The target is a peptidase M15A C-terminal domain-containing protein from Pseudomonadota, possibly just one domain of it. Its binding site combines strands and loops with a few helical residues.

Target sequence: MQVTKNFTIAELLHSNTAVRKGLDNTPSVDHRANLITACHELFQPVRDALNKPMLISSGYRSPSVNRAVGGSKTSAHCVGYAIDFISPSFGEPAAVAKFLAKELPKRGIKFDQIILEFDQWVHIGFKNQSGEQRGQVLTAKKVHGVTQYSNGIK

The starting design, a 70-residue minibinder: MTIKEQKEKLRENKPNFPKMMHKVIKEILNEDTSKMTDKQFKNVIKRLIKVALKYPDRDEKALKEFYDSL

Predicted structure:
Amino acid sequence: MQVTKNFTIAELLHSNTAVRKGLDNTPSVDHRANLITACHELFQPVRDALNKPMLISSGYRSPSVNRAVGGSKTSAHCVGYAIDFISPSFGEPAAVAKFLAKELPKRGIKFDQIILEFDQWVHIGFKNQSGEQRGQVLTAKKVHGVTQYSNGIK
Amino acid sequence: MTIKEQKEKLRENKPNFPKMMHKVIKEILNEDTSKMTDKQFKNVIKRLIKVALKYPDRDEKALKEFYDSL
Repeated sequence: MQVTKNFTIAELLHSNTAVRKGLDNTPSVDHRANLITACHELFQPVRDALNKPMLISSGYRSPSVNRAVGGSKTSAHCVGYAIDFISPSFGEPAAVAKFLAKELPKRGIKFDQIILEFDQWVHIGFKNQSGEQRGQVLTAKKVHGVTQYSNGIK
Repeated sequence: MTIKEQKEKLRENKPNFPKMMHKVIKEILNEDTSKMTDKQFKNVIKRLIKVALKYPDRDEKALKEFYDSL
């Protein structure tokens, strides 16, 4: 059950959408292995850098769960490489994202994406589905019902 | 209200939060808050409640009363 010092597999697999809609959120063996790797290589280092608790709202997403939340077919969540979280003791999601965007490079911690999403949580991705770690720092907002991305944390 | 009193109220209200939040609430209750102000900790609790109100398995009435008591 314990993957790292601060994370269990259960919280990395948690989905409110799966519970609410009765959807199967069981990862494949390979996707479960990706989640464990991302947790060791990114999510625990992020927890160490924040030095404050992290509440994960979405980790691994099966295809059915991802479809139900309107996620991209190429989402890193679908291969076990991303989580959405907040850190209430650290601060607001924007402050968390700004801190990590500066601190993770200083610590030599590689990542694909840090995204402040809808001013409500931080998306952090270890790799995209092609295996890249692009180091992108983005902000996602809804503009007339359509998600728009901009560079930086705004 | 002191951080100690706020932690006591948060502990009392933990069952009113969604189950998925219970681990983080337990961690927050055990944090070293020696460098936090009472207002800063109050804001932590308010953030937890705002998140909790978005989930279906919460006691909405109890959490709104808790929010208002802070």

All structures and outcomes here are computed predictions, not experimental measurements.

On the binder's second helix, Met20, Met21 and Val24 gather around target Leu55, while Lys23 pairs with target Glu11. Glu31, in the following loop, reaches target Lys52, Pro53 and Ser89. On the third helix, Val44, Arg47 and Leu48 meet target Pro88, and Val51 rests on target Ile86. Each candidate mutates the best binder so far, called the reference, and is compared with it.

The mutation p.Ile28Tyr is expected to weaken binding. Ile28, on the second helix, only grazes target Pro53 and Ser89, whereas tyrosine lies against Pro53. Among other shifts, binder Glu31 loses its own contact with that proline, so the larger ring may crowd a useful neighbour.

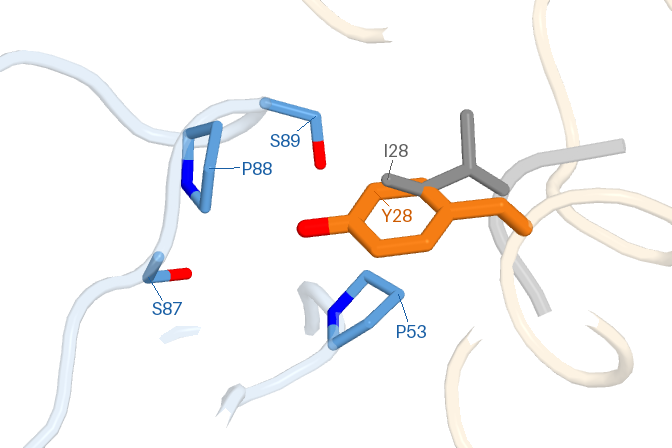
Close-up of p.Ile28Tyr with target Pro53, Pro88 and Ser89, showing the old side chain in gray, the new one in orange and target residues in blue. The close-ups each come from a single predicted structure, whose polar contacts are dashed; the description keeps to bonds found in a majority of the models.

The candidate p.Glu31Pro is likely a major setback. Glu31 forms a salt bridge with target Lys52, touches Pro53 and hydrogen-bonds to Ser89. Proline can make neither polar bond and restricts the loop's backbone. Either could matter, but the variant cannot be placed reliably on the target.

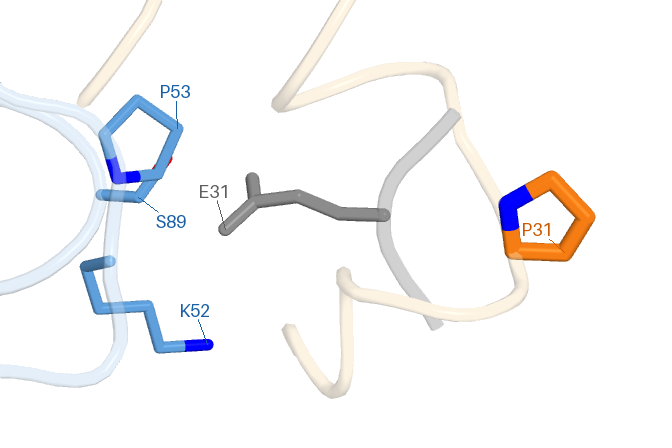
The p.Glu31Pro variant laid onto the reference pose, with target Lys52, Pro53 and Ser89.

With p.Glu31Lys and p.Lys54Ala, the modelled binder appears to hold the target less tightly. It adopts a different pose, in which Lys31 merely brushes target Pro88 and Ser89. On the third helix, position 54 trades a hydrogen bond to target Gln120 for a backbone bond to His14 and contact with Asn16. Repulsion between Lys31 and target Lys52 is plausible, though neither mutation is tested alone.

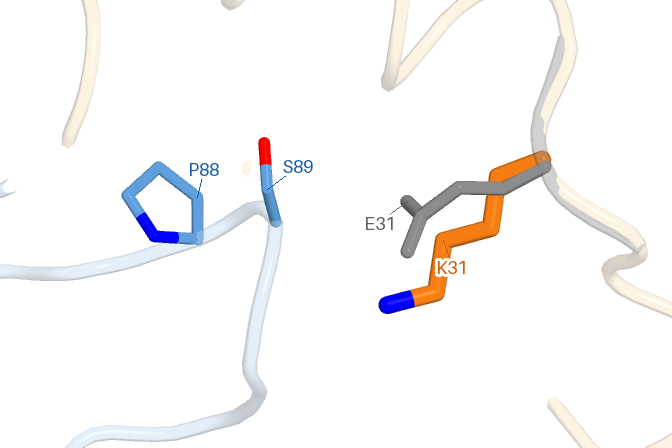
The p.Glu31Lys site with target Pro88 and Ser89, the old binder laid onto the new pose.

Next, p.Lys23Arg with p.Leu48Lys: a far worse binder, by prediction. In the reference, Lys23 bonds to the backbone of target Asn6 as well as pairing with Glu11, and binder Leu48 covers target Pro88. Arginine preserves the charge at 23, while lysine at 48 brings a charge to a nonpolar contact. The latter seems more disruptive, but there is no dependable pose to check.

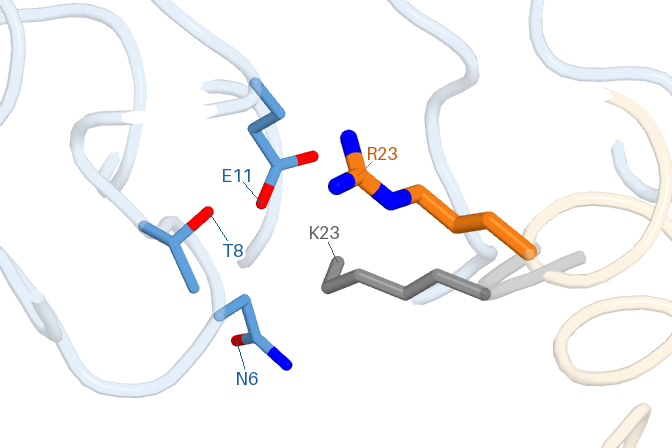
The p.Lys23Arg site with target Asn6, Thr8 and Glu11, the variant laid onto the reference pose.

The variant with p.Met20Leu and p.Tyr55Gln is predicted to show weaker binding than the reference. Leu20 keeps methionine's contact with target His14 but not with Leu55. In the loop after the third helix, Gln55 still hydrogen-bonds to target Asn16 but lacks tyrosine's packing against it. Reduced packing at either position could contribute.

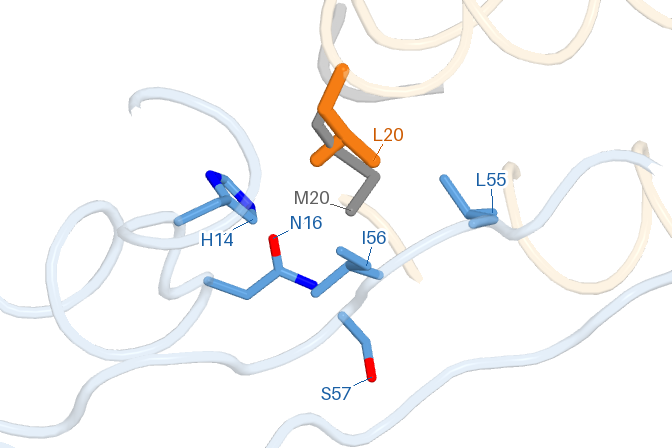
The p.Met20Leu site with target His14, Asn16 and Leu55.

Alone, p.Met20Leu is expected to weaken binding greatly. Branched leucine may fit between target His14 and Leu55 less readily than flexible methionine, although no trustworthy pose emerges. The contacts do not explain why the preceding pair suffers less.

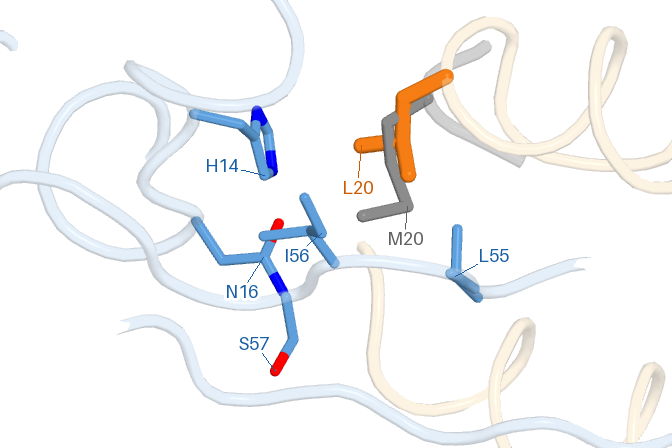
The single mutation p.Met20Leu with target His14, Leu55 and Ser57.

Combining p.Lys23Leu with p.Glu27Gln is likely a large setback. Leu23 gives up the bonds to target Asn6 and Glu11, scarcely reaching the latter. One turn along, Gln27 rests on target Pro53 as glutamate does, while binder Glu31 loses its salt bridge. The missing polar bonds are a reasonable explanation, though the two mutations cannot be separated.

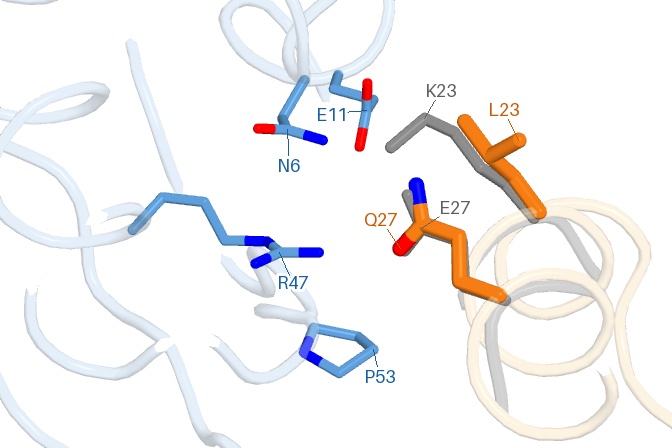
The mutations p.Lys23Leu and p.Glu27Gln with target Asn6, Glu11, Arg47 and Pro53.

With p.Met20Trp and p.Val24Tyr, the binder is computed to hold the target about as tightly. Both rings keep the old contacts: Trp20 adds target Asn16 and Ser57, and Tyr24 adds target Pro53, Met54 and Pro88. However, binder Leu48 leaves Pro88 and binder Lys54 loses its bond to target Gln120, so gains and losses may cancel. The starting design remains the reference.

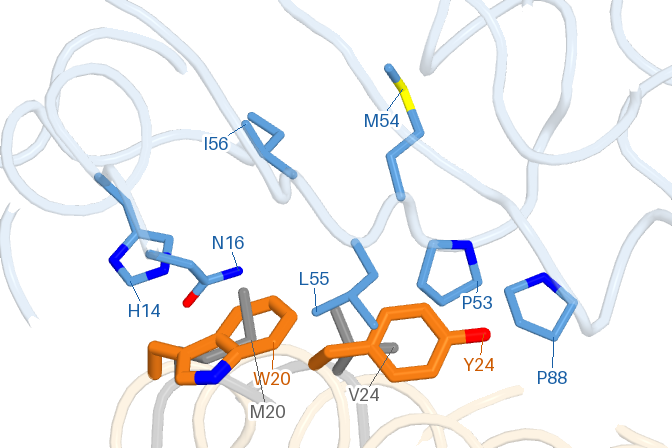
The mutations p.Met20Trp and p.Val24Tyr with target His14, Asn16, Pro53, Leu55 and Pro88.

Now p.Arg47Gln: a much better predicted binder. Arginine lies along target Pro88, Gly91 and Glu92, bonding to the Pro88 backbone and forming a salt bridge with Glu92. Glutamine keeps only the packing against Pro88. Elsewhere some contacts lapse, while binder Met20, Val51 and Pro56 gain target Glu11, Leu55 and Val19, respectively. Perhaps a shorter, neutral side chain lets the binder settle better, since a salt bridge does not always repay the cost of taking charges out of water. This candidate becomes the reference.

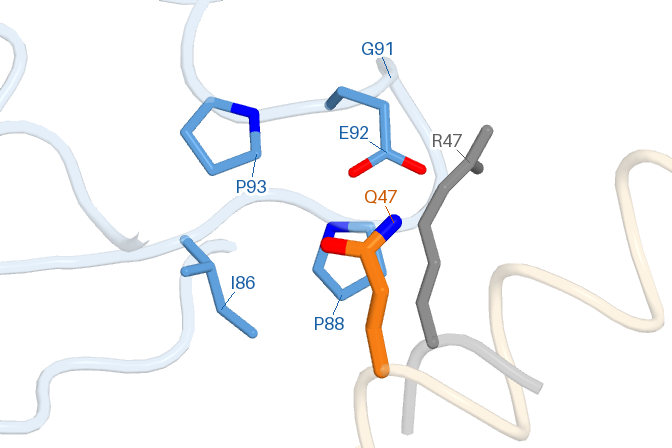
The p.Arg47Gln site with target Pro88, Gly91 and Glu92.

The variant carrying p.Val44Ala and p.Tyr67Lys is predicted to show stronger binding than this reference. Alanine retains valine's contact with target Pro88, binder Leu48 gains contact with that ring, and Gln47 now bonds to the backbone of target Gly91. Position 67, on the fourth helix, has no lasting target contact before or after. A smaller residue at 44 may let the third helix sit closer, but the credit belongs to the pair, and both are carried forward.

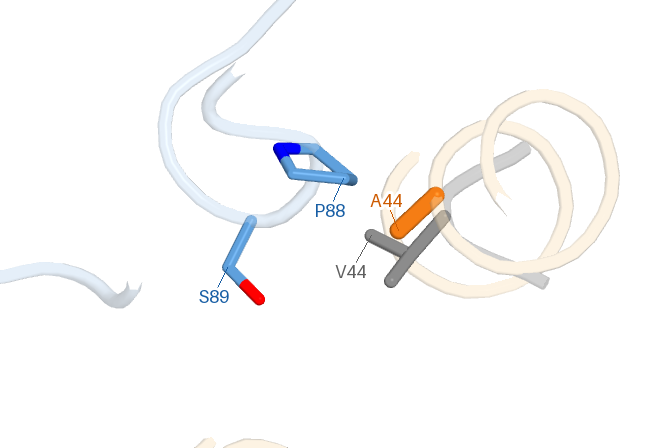
The p.Val44Ala site with target Pro88 and Ser89.

The mutation p.Gln47Glu is expected to weaken binding sharply. Glutamate still touches target Pro88, but the Gly91 bond disappears, as do contacts made by binder Met20, Val51 and Lys54. Its shape is nearly glutamine's, which points to chemistry: it lacks the amide's hydrogen-bond donor and puts negative charge near target Glu92.

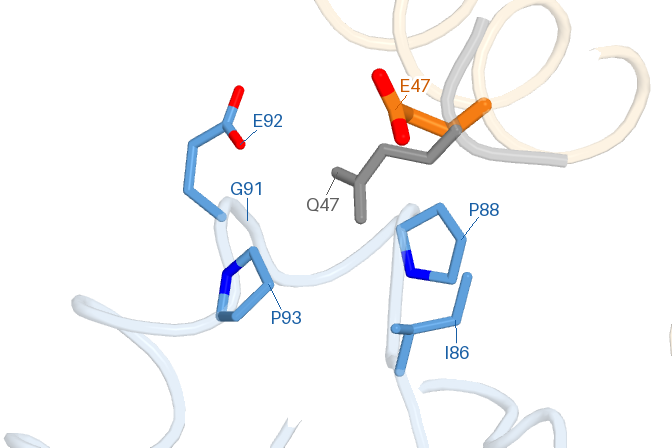
The p.Gln47Glu site with target Pro88, Gly91 and Glu92.

Pairing p.Met20Arg with p.Gln47Arg is likely a setback. Arg20 leaves target Glu11 and hydrogen-bonds to His14 and the Ile56 backbone. Binder Arg47 exchanges the bond to target Gly91 for its original contacts, including the Glu92 salt bridge. The result agrees with the earlier preference for glutamine, leaving Arg20's own effect unknown.

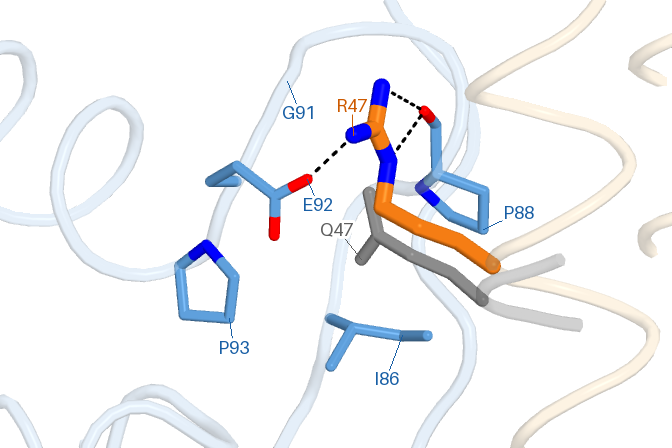
The p.Gln47Arg site with target Pro88, Gly91 and Glu92.

With p.Val51Leu, the modelled binder appears to hold on about as tightly. Leucine keeps valine's contacts with target Leu55 and Ile86 and adds Ser57, while binder Lys54 loses a backbone hydrogen bond to target Arg20. This nonpolar patch seems to accept either size, and the reference keeps valine.

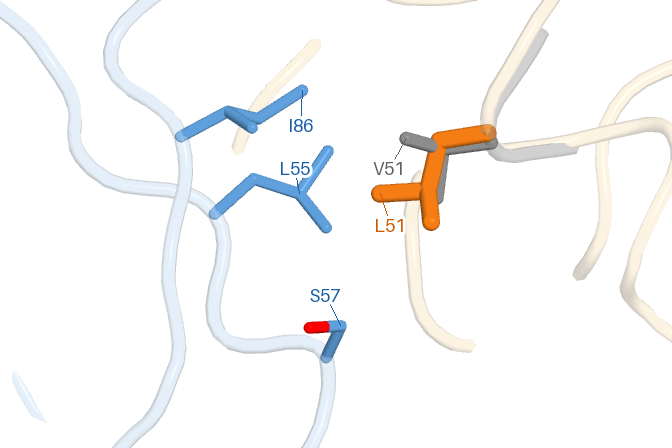
The p.Val51Leu site with target Leu55, Ser57 and Ile86.

Then p.Glu31Val with p.Val51Ile: a far worse binder, as computed. The pose changes, and Val31 makes no stable target contact. Ile51 retains target Ile86 but meets Pro88 instead of Leu55. Losing glutamate's polar bonds would fit the other results at position 31, though isoleucine may share the blame.

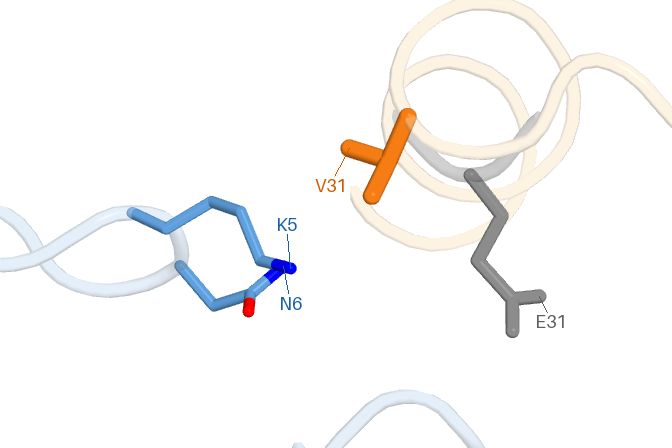
The p.Glu31Val site with target Lys5 and Asn6, the old binder laid onto the new pose.

The variant with p.Val24Leu and p.Leu48Arg is predicted to show much weaker binding than the reference. Val24 normally sits against target Leu55, and Leu48 against target Pro88, but the new pose is too uncertain to read. A charge at 48 is again a suspect, as is the extra bulk at 24.

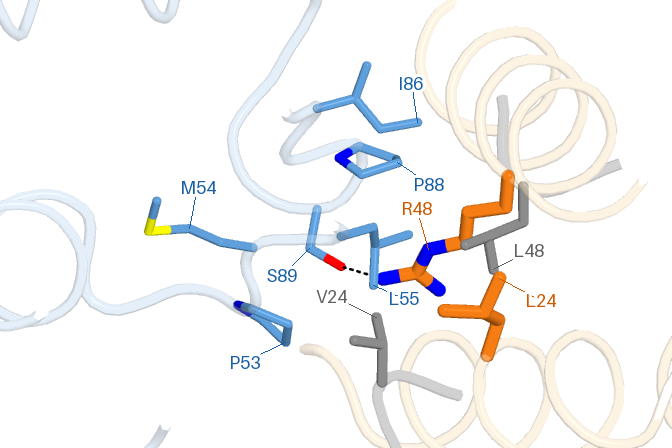
The mutations p.Val24Leu and p.Leu48Arg with target Pro53, Leu55, Ile86 and Pro88.

Together, p.Gln47Lys and p.Asp68Lys are expected to weaken binding greatly. Lys47 touches target Ile86 and Pro88 and forms a salt bridge with Glu92, but lacks the Gly91 bond. Binder Leu48 and Val51 lose their contacts with Pro88 and Ile86, respectively. Position 68, on the fourth helix, has no steady target partner in either form. Lysine at 47 may displace its neighbours, though the charge reversal at 68 could also matter.

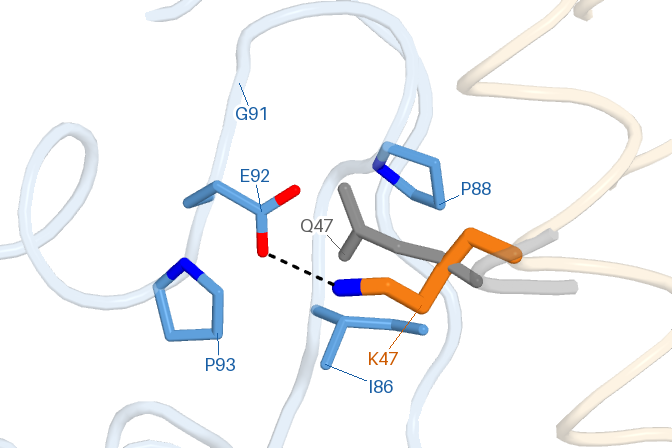
The p.Gln47Lys site with target Ile86, Pro88 and Glu92.

The best design overall carries p.Val44Ala, p.Arg47Gln and p.Tyr67Lys. It is predicted to bind far better than the start, and its interface is modelled with confidence.

Its sequence: MTIKEQKEKLRENKPNFPKMMHKVIKEILNEDTSKMTDKQFKNAIKQLIKVALKYPDRDEKALKEFKDSL

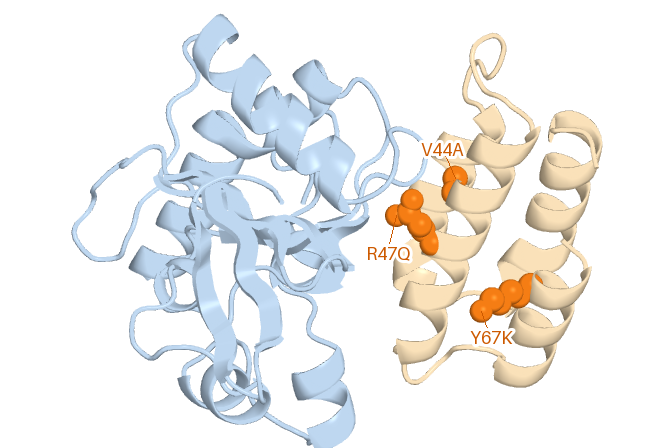
The whole final complex, with the target in pale blue, the binder in pale orange and side chains that differ from the start as orange spheres.

The predictions favor a binder that covers target Leu55, Ile86 and Pro88 with nonpolar side chains: Met21, Val24, Leu48, valine or leucine at 51, and a small Ala44, tested only alongside Lys67. Around this centre they favor flexible Met20 against target His14, positive Lys23 at target Glu11 and negative Glu31 at target Lys52. The clearest preference is for neutral glutamine at 47, beside target Pro88 and Gly91.

They argue against replacing Glu31, leucine at 20, tyrosine at 28 and either charge at 47, even one that offers a salt bridge. Paired mutations also caution against leucine at 23 and positive charge at 48, while large aromatics at 20 and 24 together bring no predicted gain.